Mutations in a minibinder designed against a MarR family regulator

The target is a MarR family winged helix-turn-helix transcriptional regulator from Actinomycetes. The site is mostly helical, with some loop residues, and mixes nonpolar surface with charged side chains. The binder is a 90-residue miniprotein.

Target sequence: MSEGDVDLAVLFERIVRLQVDLFTAVDARLRRELDLLLIALLPMRVIAANPGCRVQEIADGLGISVGGASKSADRLERGGWVRRIDNPSDRRSSVLELTAEGERMVAAGSSIIRDELRTRAAPILGERDLARFAADIDRLLLRPEPAPRTPQAP

Starting binder: MISPDDYAHLLVQEAFWNDLSDDEVAQIVSAIAEQRSGSAALPFLERLRDKVAELAEENAGTQSDEDTERIYTSIIDQINRAIERYRAAQ

Structure prediction before any mutation:
């Protein structure tokens, strides 16, 4: 099928279907194997990847609201996976760090994500096609987004 | 067309990620139902509710907390309110 024949409305619907399928499959494995929710794992992965992480970085990394990111951080702290390091100048800019248990959960949970996606993709896409798919997704996610700016106050 | 099962997953994800209020959930449910014409809205809403209830049961089996339970309750309540409006209009 040539690119000129792609029905973009159908493509959008298939992307939605794919997101739901992947989220559901990964979440089901995390719940079964680690007693962990994907909504808990993803913010922890942002914290792990960003030394000095604050709630704003969670919001930016996941494309979610600051309020949602703040609630996520609260849940992770209550669960014993994240701790806050006080910021005397601004409570909302406290640094978030994984606890030792949080680090173990991120490592185990990330392995499950990688394995589930590999298992679904390997029978369908070769290594080169998978790399191109990932690169195209990255390009699509970056193209409409403006350069980083000073955050606006709520 | 996006199925009620897919919408259930997306609504739950949105409610968790963005800490949606009852009013925001109600607005999304109404918008989804309005995409359906005539008598199709009620069966769609009933399936949507049943699927969210399934997801809530799955969450209850995994260390759910009070905040996550409230989100599922809010979603189900708003779908039930929408169902009642469509039943009353028939």
């Amino acid at each position: 099928m040539s690119e000129g024949d792609v029905d973009l409305a159908v493509l959008f619907e298939r992307i939605v279907r794919l997101q739901v399928d992947l989220f559901t499959a990964v979440d089901a494995r995390l719940r079964r194997e680690l007693d962990l929710l994907l909504i808990a794992l993803l913010p922890m992965r942002v914290i792990a990847a960003n030394p000095g992480c604050r709630v704003q970085e969670i919001a930016d990394g996941l494309g979610i609201s600051v309020g949602g990111a703040s609630k996520s951080a609260d849940r992770l702290e209550r669960g014993g996976w994240v701790r806050r390091i006080d910021n005397p100048s601004d409570r909302r800019s406290s640094v978030l760090e994984l606890t030792a248990e949080g680090e173990r959960m991120v490592a185990a949970g990330s392995s499950i994500i990688r394995d589930e996606l590999r298992t679904r993709a390997a029978p369908i896409l070769g290594e080169r096609d998978l790399a191109r798919f990932a690169a195209d997704i990255d390009r699509l996610l970056l193209r409409p987004e403006p350069a980083p700016r000073t955050p606006q106050a709520p | 067309m996006i199925s009620p099962d897919d919408y259930a997953h997306l609504l739950v994800q949105e409610a968790f990620w963005n800490d949606l209020s009852d009013d925001e959930v109600a607005q999304i449910v109404s918008a989804i139902a309005e995409q359906r014409s005539g008598s199709a809205a009620l069966p769609f809403l009933e399936r949507l509710r049943d699927k969210v209830a399934e997801l809530a049961e799955e969450n209850a089996g995994t260390q759910s907390d009070e905040d996550t339970e409230r989100i599922y309750t809010s979603i189900i309540d708003q779908i039930n309110r929408a169902i009642e409006r469509y039943r009353a209009a028939q």

All structures and effects described here come from computation, and none is measured experimentally. Each variant is compared with the parent, the best design up to that point. Mutations are always in the binder, and target residues are marked as such.

The variant H9→L, F16→Y, W17→G, D67→E underperforms the starting design in silico. W17 lies against target I39, L42, P43, L62 and I64, and glycine leaves this nonpolar patch largely uncovered, a likely cost. L9 trades a hydrogen bond to target T24 for contact with target F23, Y16 adds a hydrogen bond to target R75, and E67 pairs with target K71 instead of R78.

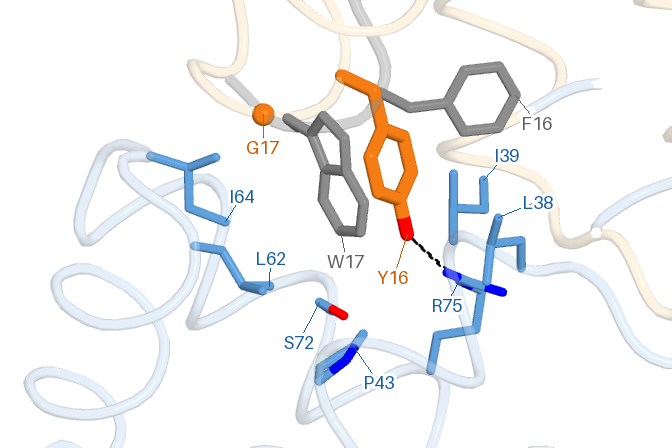
W17→G and F16→Y near target I39, P43, L62, I64 and R75, with old side chains gray, new ones orange and target residues blue. Each close-up shows one of several predicted models, with close polar atoms joined by dashes; the text counts only contacts that most of the models share.

Q13→R with Q63→D is predicted to be very harmful. In the first helix, R13 keeps the glutamine's hydrogen bond to target Q19 and its contact with target F23, while loop residue 63 still only grazes target D35. W17, however, loses target P43 and L62, so the mutations may disturb its seating indirectly.

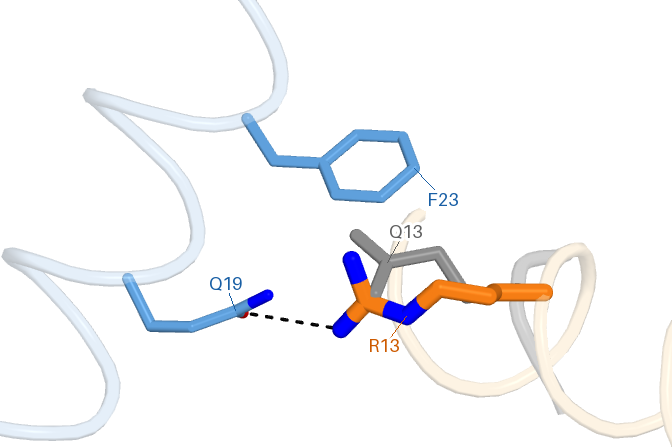
Q13→R beside target Q19 and F23.

Y7→Q with L55→V outperforms the parent in silico and replaces it. Neither position, in the first and third helices respectively, makes steady contact with the target before or after, so the effect is presumably indirect. N59 gains a hydrogen bond to target R31, and Q63 gains one to the backbone of target L37. H9 loses its hydrogen bond to target T24, and D67 exchanges target R78 for K71.

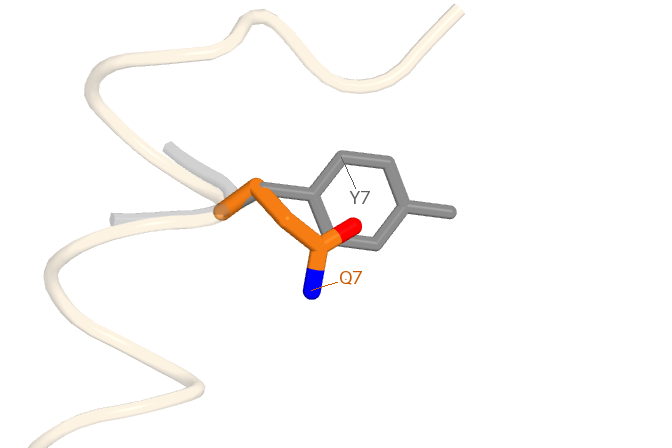
Y7→Q, with no target residue close enough to be drawn.

The pair M1→K and D6→W is predicted to do considerable harm. K1 loses the backbone hydrogen bond that M1 makes to target E13, and neighboring I2 leaves target V16. W6 still touches target R17, but it cannot form the aspartate's salt bridge and no longer reaches target V20. Together these losses probably loosen the binder's N-terminal end.

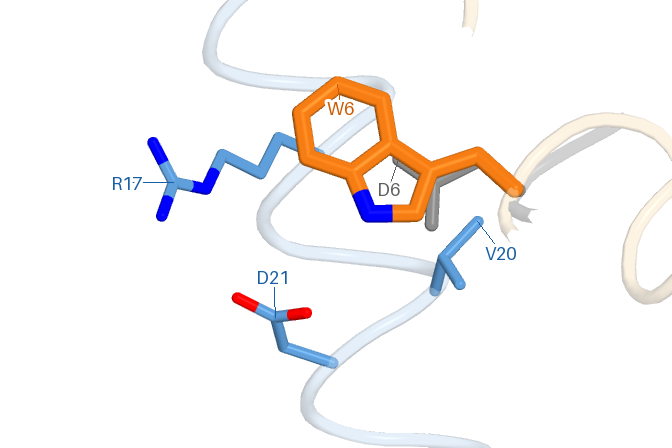
D6→W near target R17, V20 and D21.

With N18→D and D67→E, the design falls far below the parent in silico. At the end of the first helix, D18 retains the asparagine's hydrogen bonds with target S65. In the fourth helix, D67 bridges target K71 and R75, whereas the longer E67 holds only K71. That loss and the added charge at 18 may both matter, though the contacts do not readily explain so large a drop.

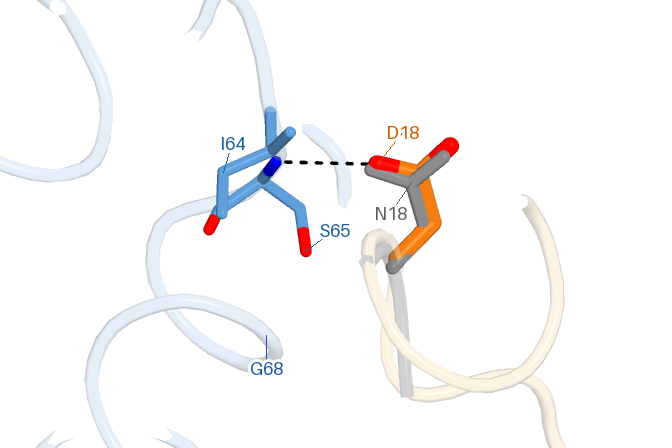
N18→D near target I64, S65 and G68.

The combination A8→G, E14→D, G38→D, T62→I is predicted to be helpful and becomes the parent. Only position 62, in a binder loop, contacts the target steadily. Isoleucine gives up the threonine's hydrogen bond to target D35, keeps contact with target D35, L36 and L37, and adds target R31. Q63 loses its bond to the backbone of target L37. A nonpolar side chain plausibly suits the leucines, but the other mutations may share the credit.

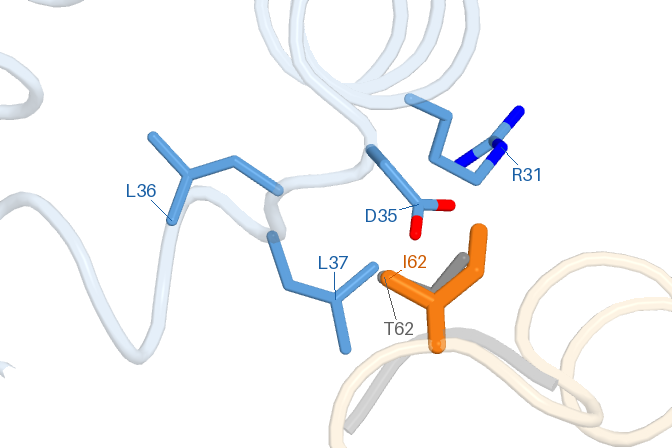
T62→I among target R31, D35, L36 and L37.

I2→M with Q13→S underperforms by a wide margin in silico. M2 only brushes target V16, on which I2 rests. Serine appears too short to replace Q13, losing both the hydrogen bond to target Q19 and the contact with target F23. Nearby, D6 and H9 make less contact with the target, suggesting that the first helix sits less snugly.

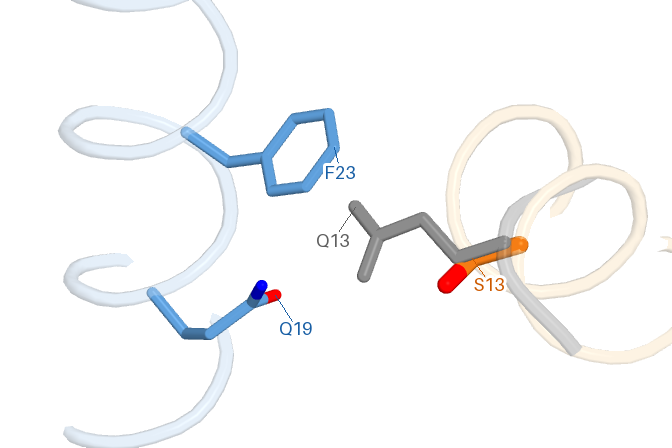
Q13→S near target Q19 and F23.

The set D6→Y, H9→T, N18→W, D19→E is predicted to be harmful. Y6 gains a hydrogen bond to target D21 but forfeits the salt bridge to target R17, and T9 no longer reaches target T24. W18 adds contact with target I64 while losing the asparagine's side-chain bond to the backbone of target S65. E19 keeps target K71 and adds G67. The new contacts apparently do not make up for the lost ones.

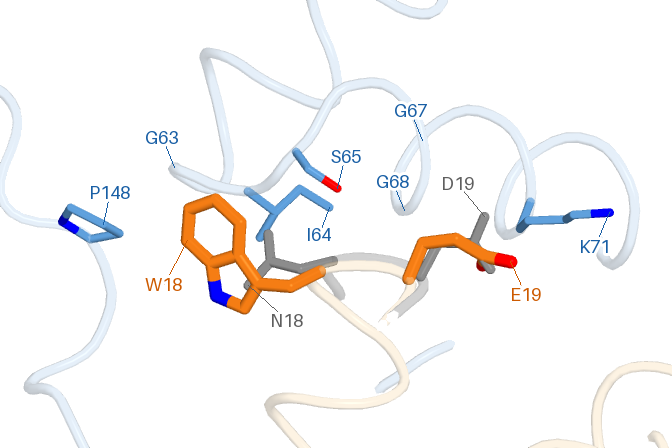
N18→W and D19→E near target I64, S65, G67 and K71.

A large in silico decline follows W17→V with Q63→V. Valine touches only target I64 in the patch that tryptophan spans, and adjacent N18 sits less closely against target S65. V63 shifts from target W81 to L37. Like the glycine variant, this suggests that position 17 needs bulk, although neither tests it alone.

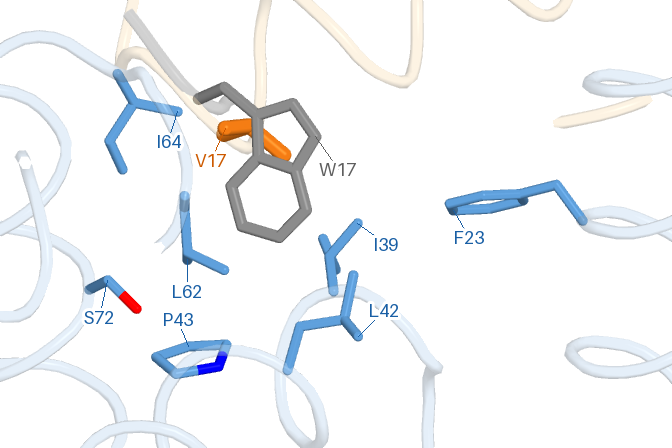
W17→V near target I39, L42, P43, L62 and I64.

H9→F, L10→F, Q13→S and F16→Y together are predicted to be very harmful. F9 leaves target T24 for Q19 and F23, F10 adds target V16, and both keep target V20. Y16 again hydrogen-bonds to target R75. However, S13 once more loses target Q19 and F23, W17 loses target L42, and D67 loses its salt bridge to target K71. Extra aromatic surface does not seem to compensate.

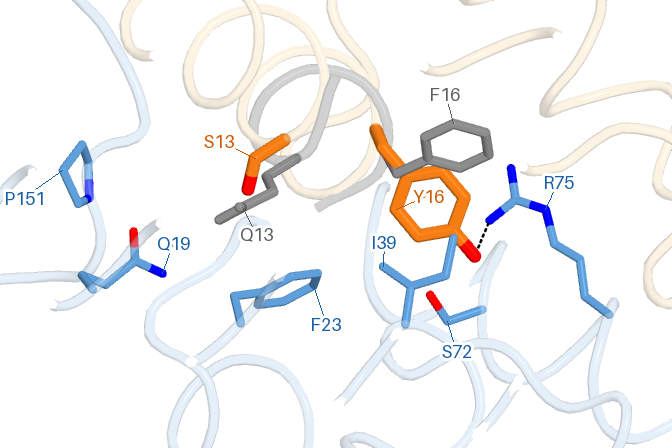
F16→Y and Q13→S near target Q19, F23, I39 and R75.

The variant I2→K, D6→E, Q13→T, N18→V strongly underperforms in silico. Its placement on the target is too uncertain for new contacts to be read. In the parent, these positions engage target V16, R17, Q19 and S65, respectively, so the mutations may weaken attachment along the whole first helix.

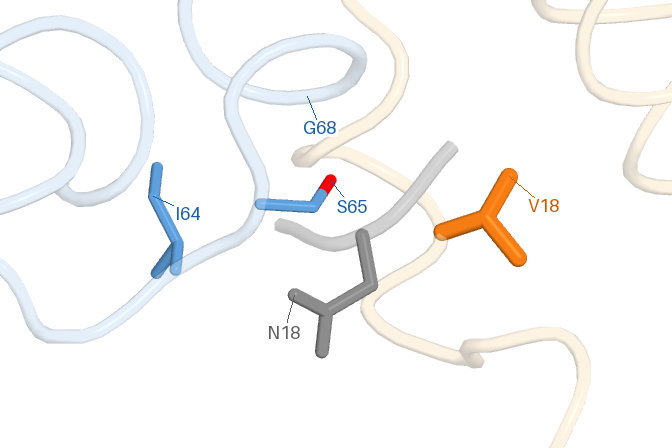
N18→V near target I64, S65 and G68, with the variant laid onto the earlier design's pose.

Reverting D14→E and I62→T is predicted to be harmful. Position 14 makes no steady target contact with either residue. T62 recovers its hydrogen bond to target D35 but loses target R31. This supports the idea that isoleucine's nonpolar contact is worth more here than the hydrogen bond, though an indirect effect from position 14 remains possible.

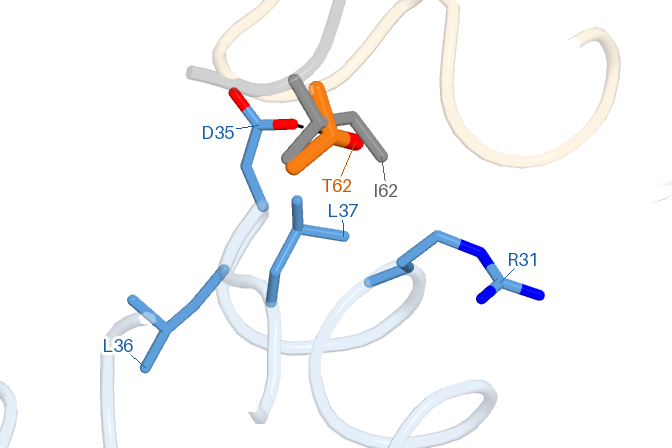
I62→T beside target R31, D35, L36 and L37.

F16→E with D19→E performs far worse than the parent in silico. F16 lies against target I39 and R75, whereas glutamate scarcely reaches I39 and forms no salt bridge with R75. E19 maintains contact with target K71, and elsewhere E58 loses its salt bridge to target R31. Replacing a ring with a charge beside the nonpolar I39 is a likely contributor.

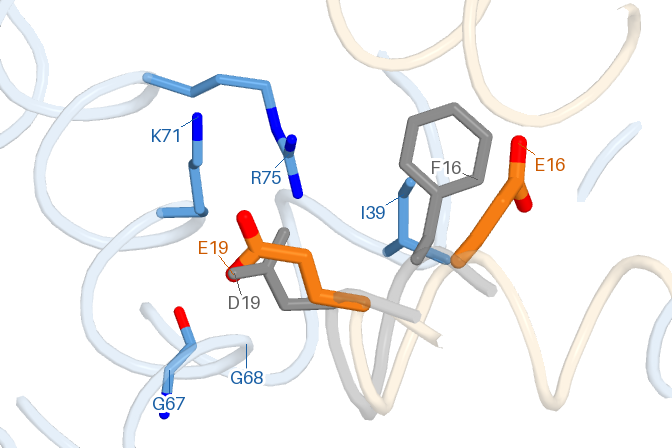
D19→E and F16→E near target I39, K71 and R75.

Considerable harm is predicted for I2→T with I62→E. The smaller, more polar T2 does not hold target V16. E62 gives up the isoleucine's contacts and brings a negative charge close to target D35, where repulsion is expected. H9 also loses target T24.

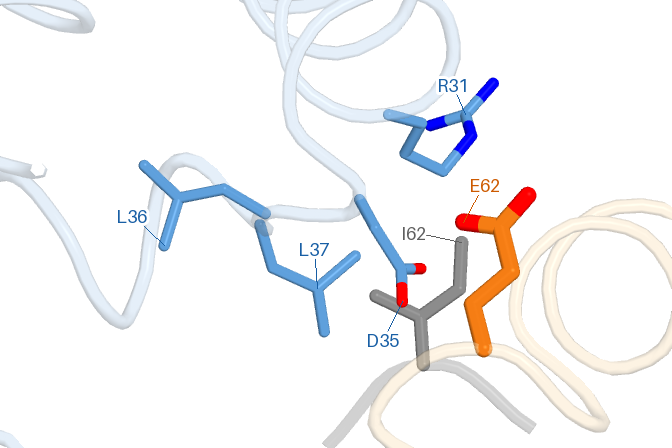
I62→E near target R31, D35, L36 and L37.

The combination I2→L, L10→A, N18→R, I71→P underperforms severely in silico. No reliable binding arrangement emerges, so explanations are tentative. Alanine shortens the side chain that meets target V20, and arginine replaces the compact partner of target S65. I71 only grazes target R75, but proline there could disrupt the binder's fourth helix.

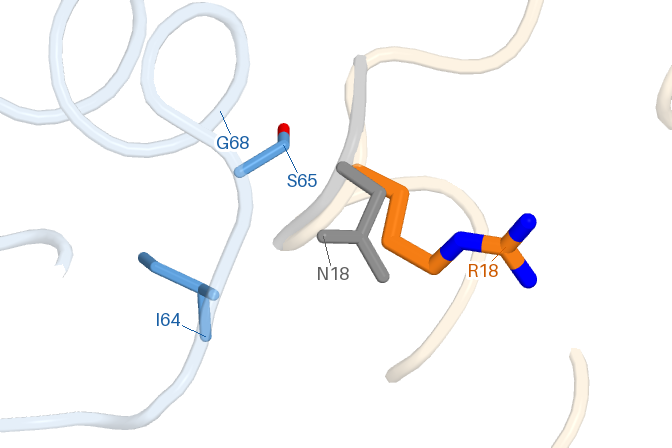
N18→R near target I64, S65 and G68.

P4→V, W17→L, Q63→D and R87→L are together predicted to be very harmful. Again the binder cannot be placed with confidence. P4 and R87 have no steady target contact in the parent, while Q63 touches target W81. Leucine is nonpolar but may be too small to cover the tryptophan's patch, consistent with the other variants at 17.

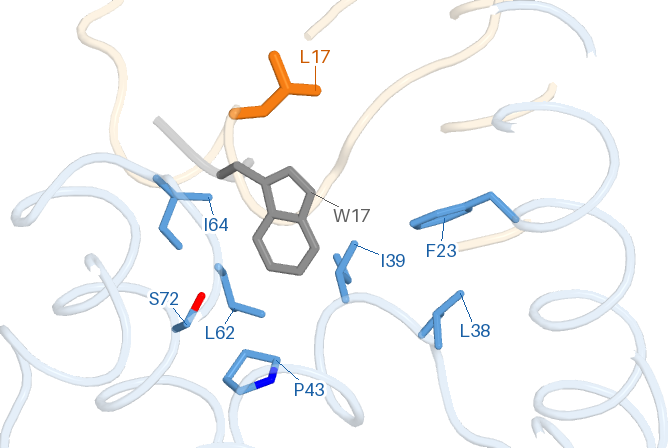
W17→L near target I39, P43, L62 and I64, with the variant laid onto the earlier design's pose.

With D6→L, H9→F, L10→A and F16→Y, the design greatly underperforms in silico. Its position on the target is unresolved. L6 cannot form a salt bridge with target R17, and positions 6, 9 and 10 all meet target V20 in the parent. Reshaping that whole face may be the cost, but no single mutation can be blamed.

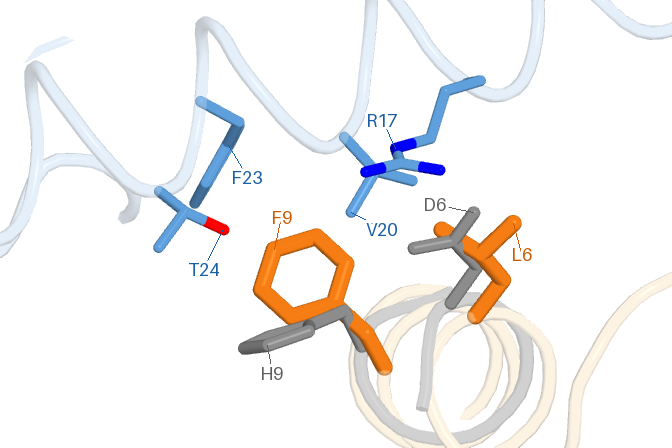
D6→L and H9→F near target R17, V20, F23 and T24.

I2→A with I62→F is predicted to be strongly harmful. A2 loses target V16, while F62 retains target R31, D35 and L37 but not L36. The ring may fit this loop less well than isoleucine, or the loss at position 2 may dominate.

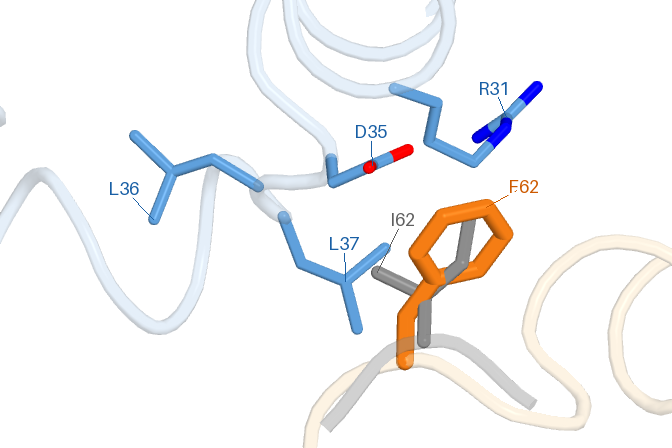
I62→F among target R31, D35, L36 and L37.

The best design overall carries Y7→Q, A8→G, E14→D, G38→D, L55→V and T62→I. It outperforms the starting design in silico, and its interface is predicted with confidence.

Final binder: MISPDDQGHLLVQDAFWNDLSDDEVAQIVSAIAEQRSDSAALPFLERLRDKVAEVAEENAGIQSDEDTERIYTSIIDQINRAIERYRAAQ

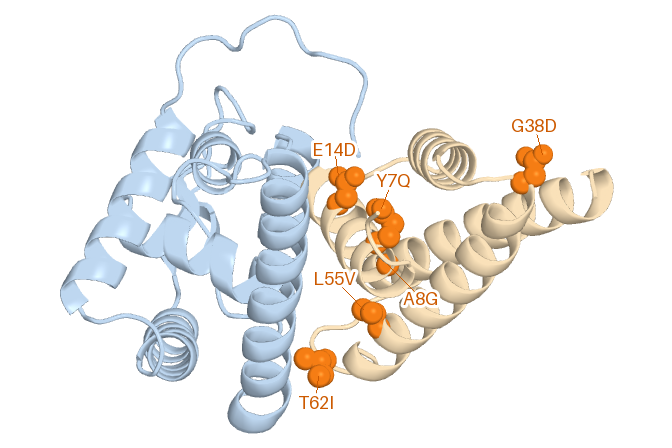
The final complex, with the target pale blue, the binder pale orange and side chains that differ from the start as orange spheres.

Because every variant combines mutations, preferences at single positions remain inferences. The predictions favor a first helix that keeps the large ring of W17 on target I39, L42, P43, L62 and I64, with F16 beside it on target I39 and R75. Toward the N-terminus, they favor nonpolar I2 on target V16, acidic D6 against target R17, and H9 and L10 around target V20. Q13 supplies the length and polarity to reach target Q19 and F23, and the small, neutral N18 hydrogen-bonds with target S65.

Beyond that helix, the predictions favor a branched nonpolar residue at 62 against target L36 and L37, and acidic residues facing the target's basic ones: E58 with target R31, D65 with target R78, and D67 with target K71 and R75. They disfavor shrinking W17 or Q13, replacing I2, removing the charge at 6, and placing acids at 16 or at 62, near target D35. Both improving variants include mutations away from the interface, so such positions are worth exploring while the main contacts are preserved.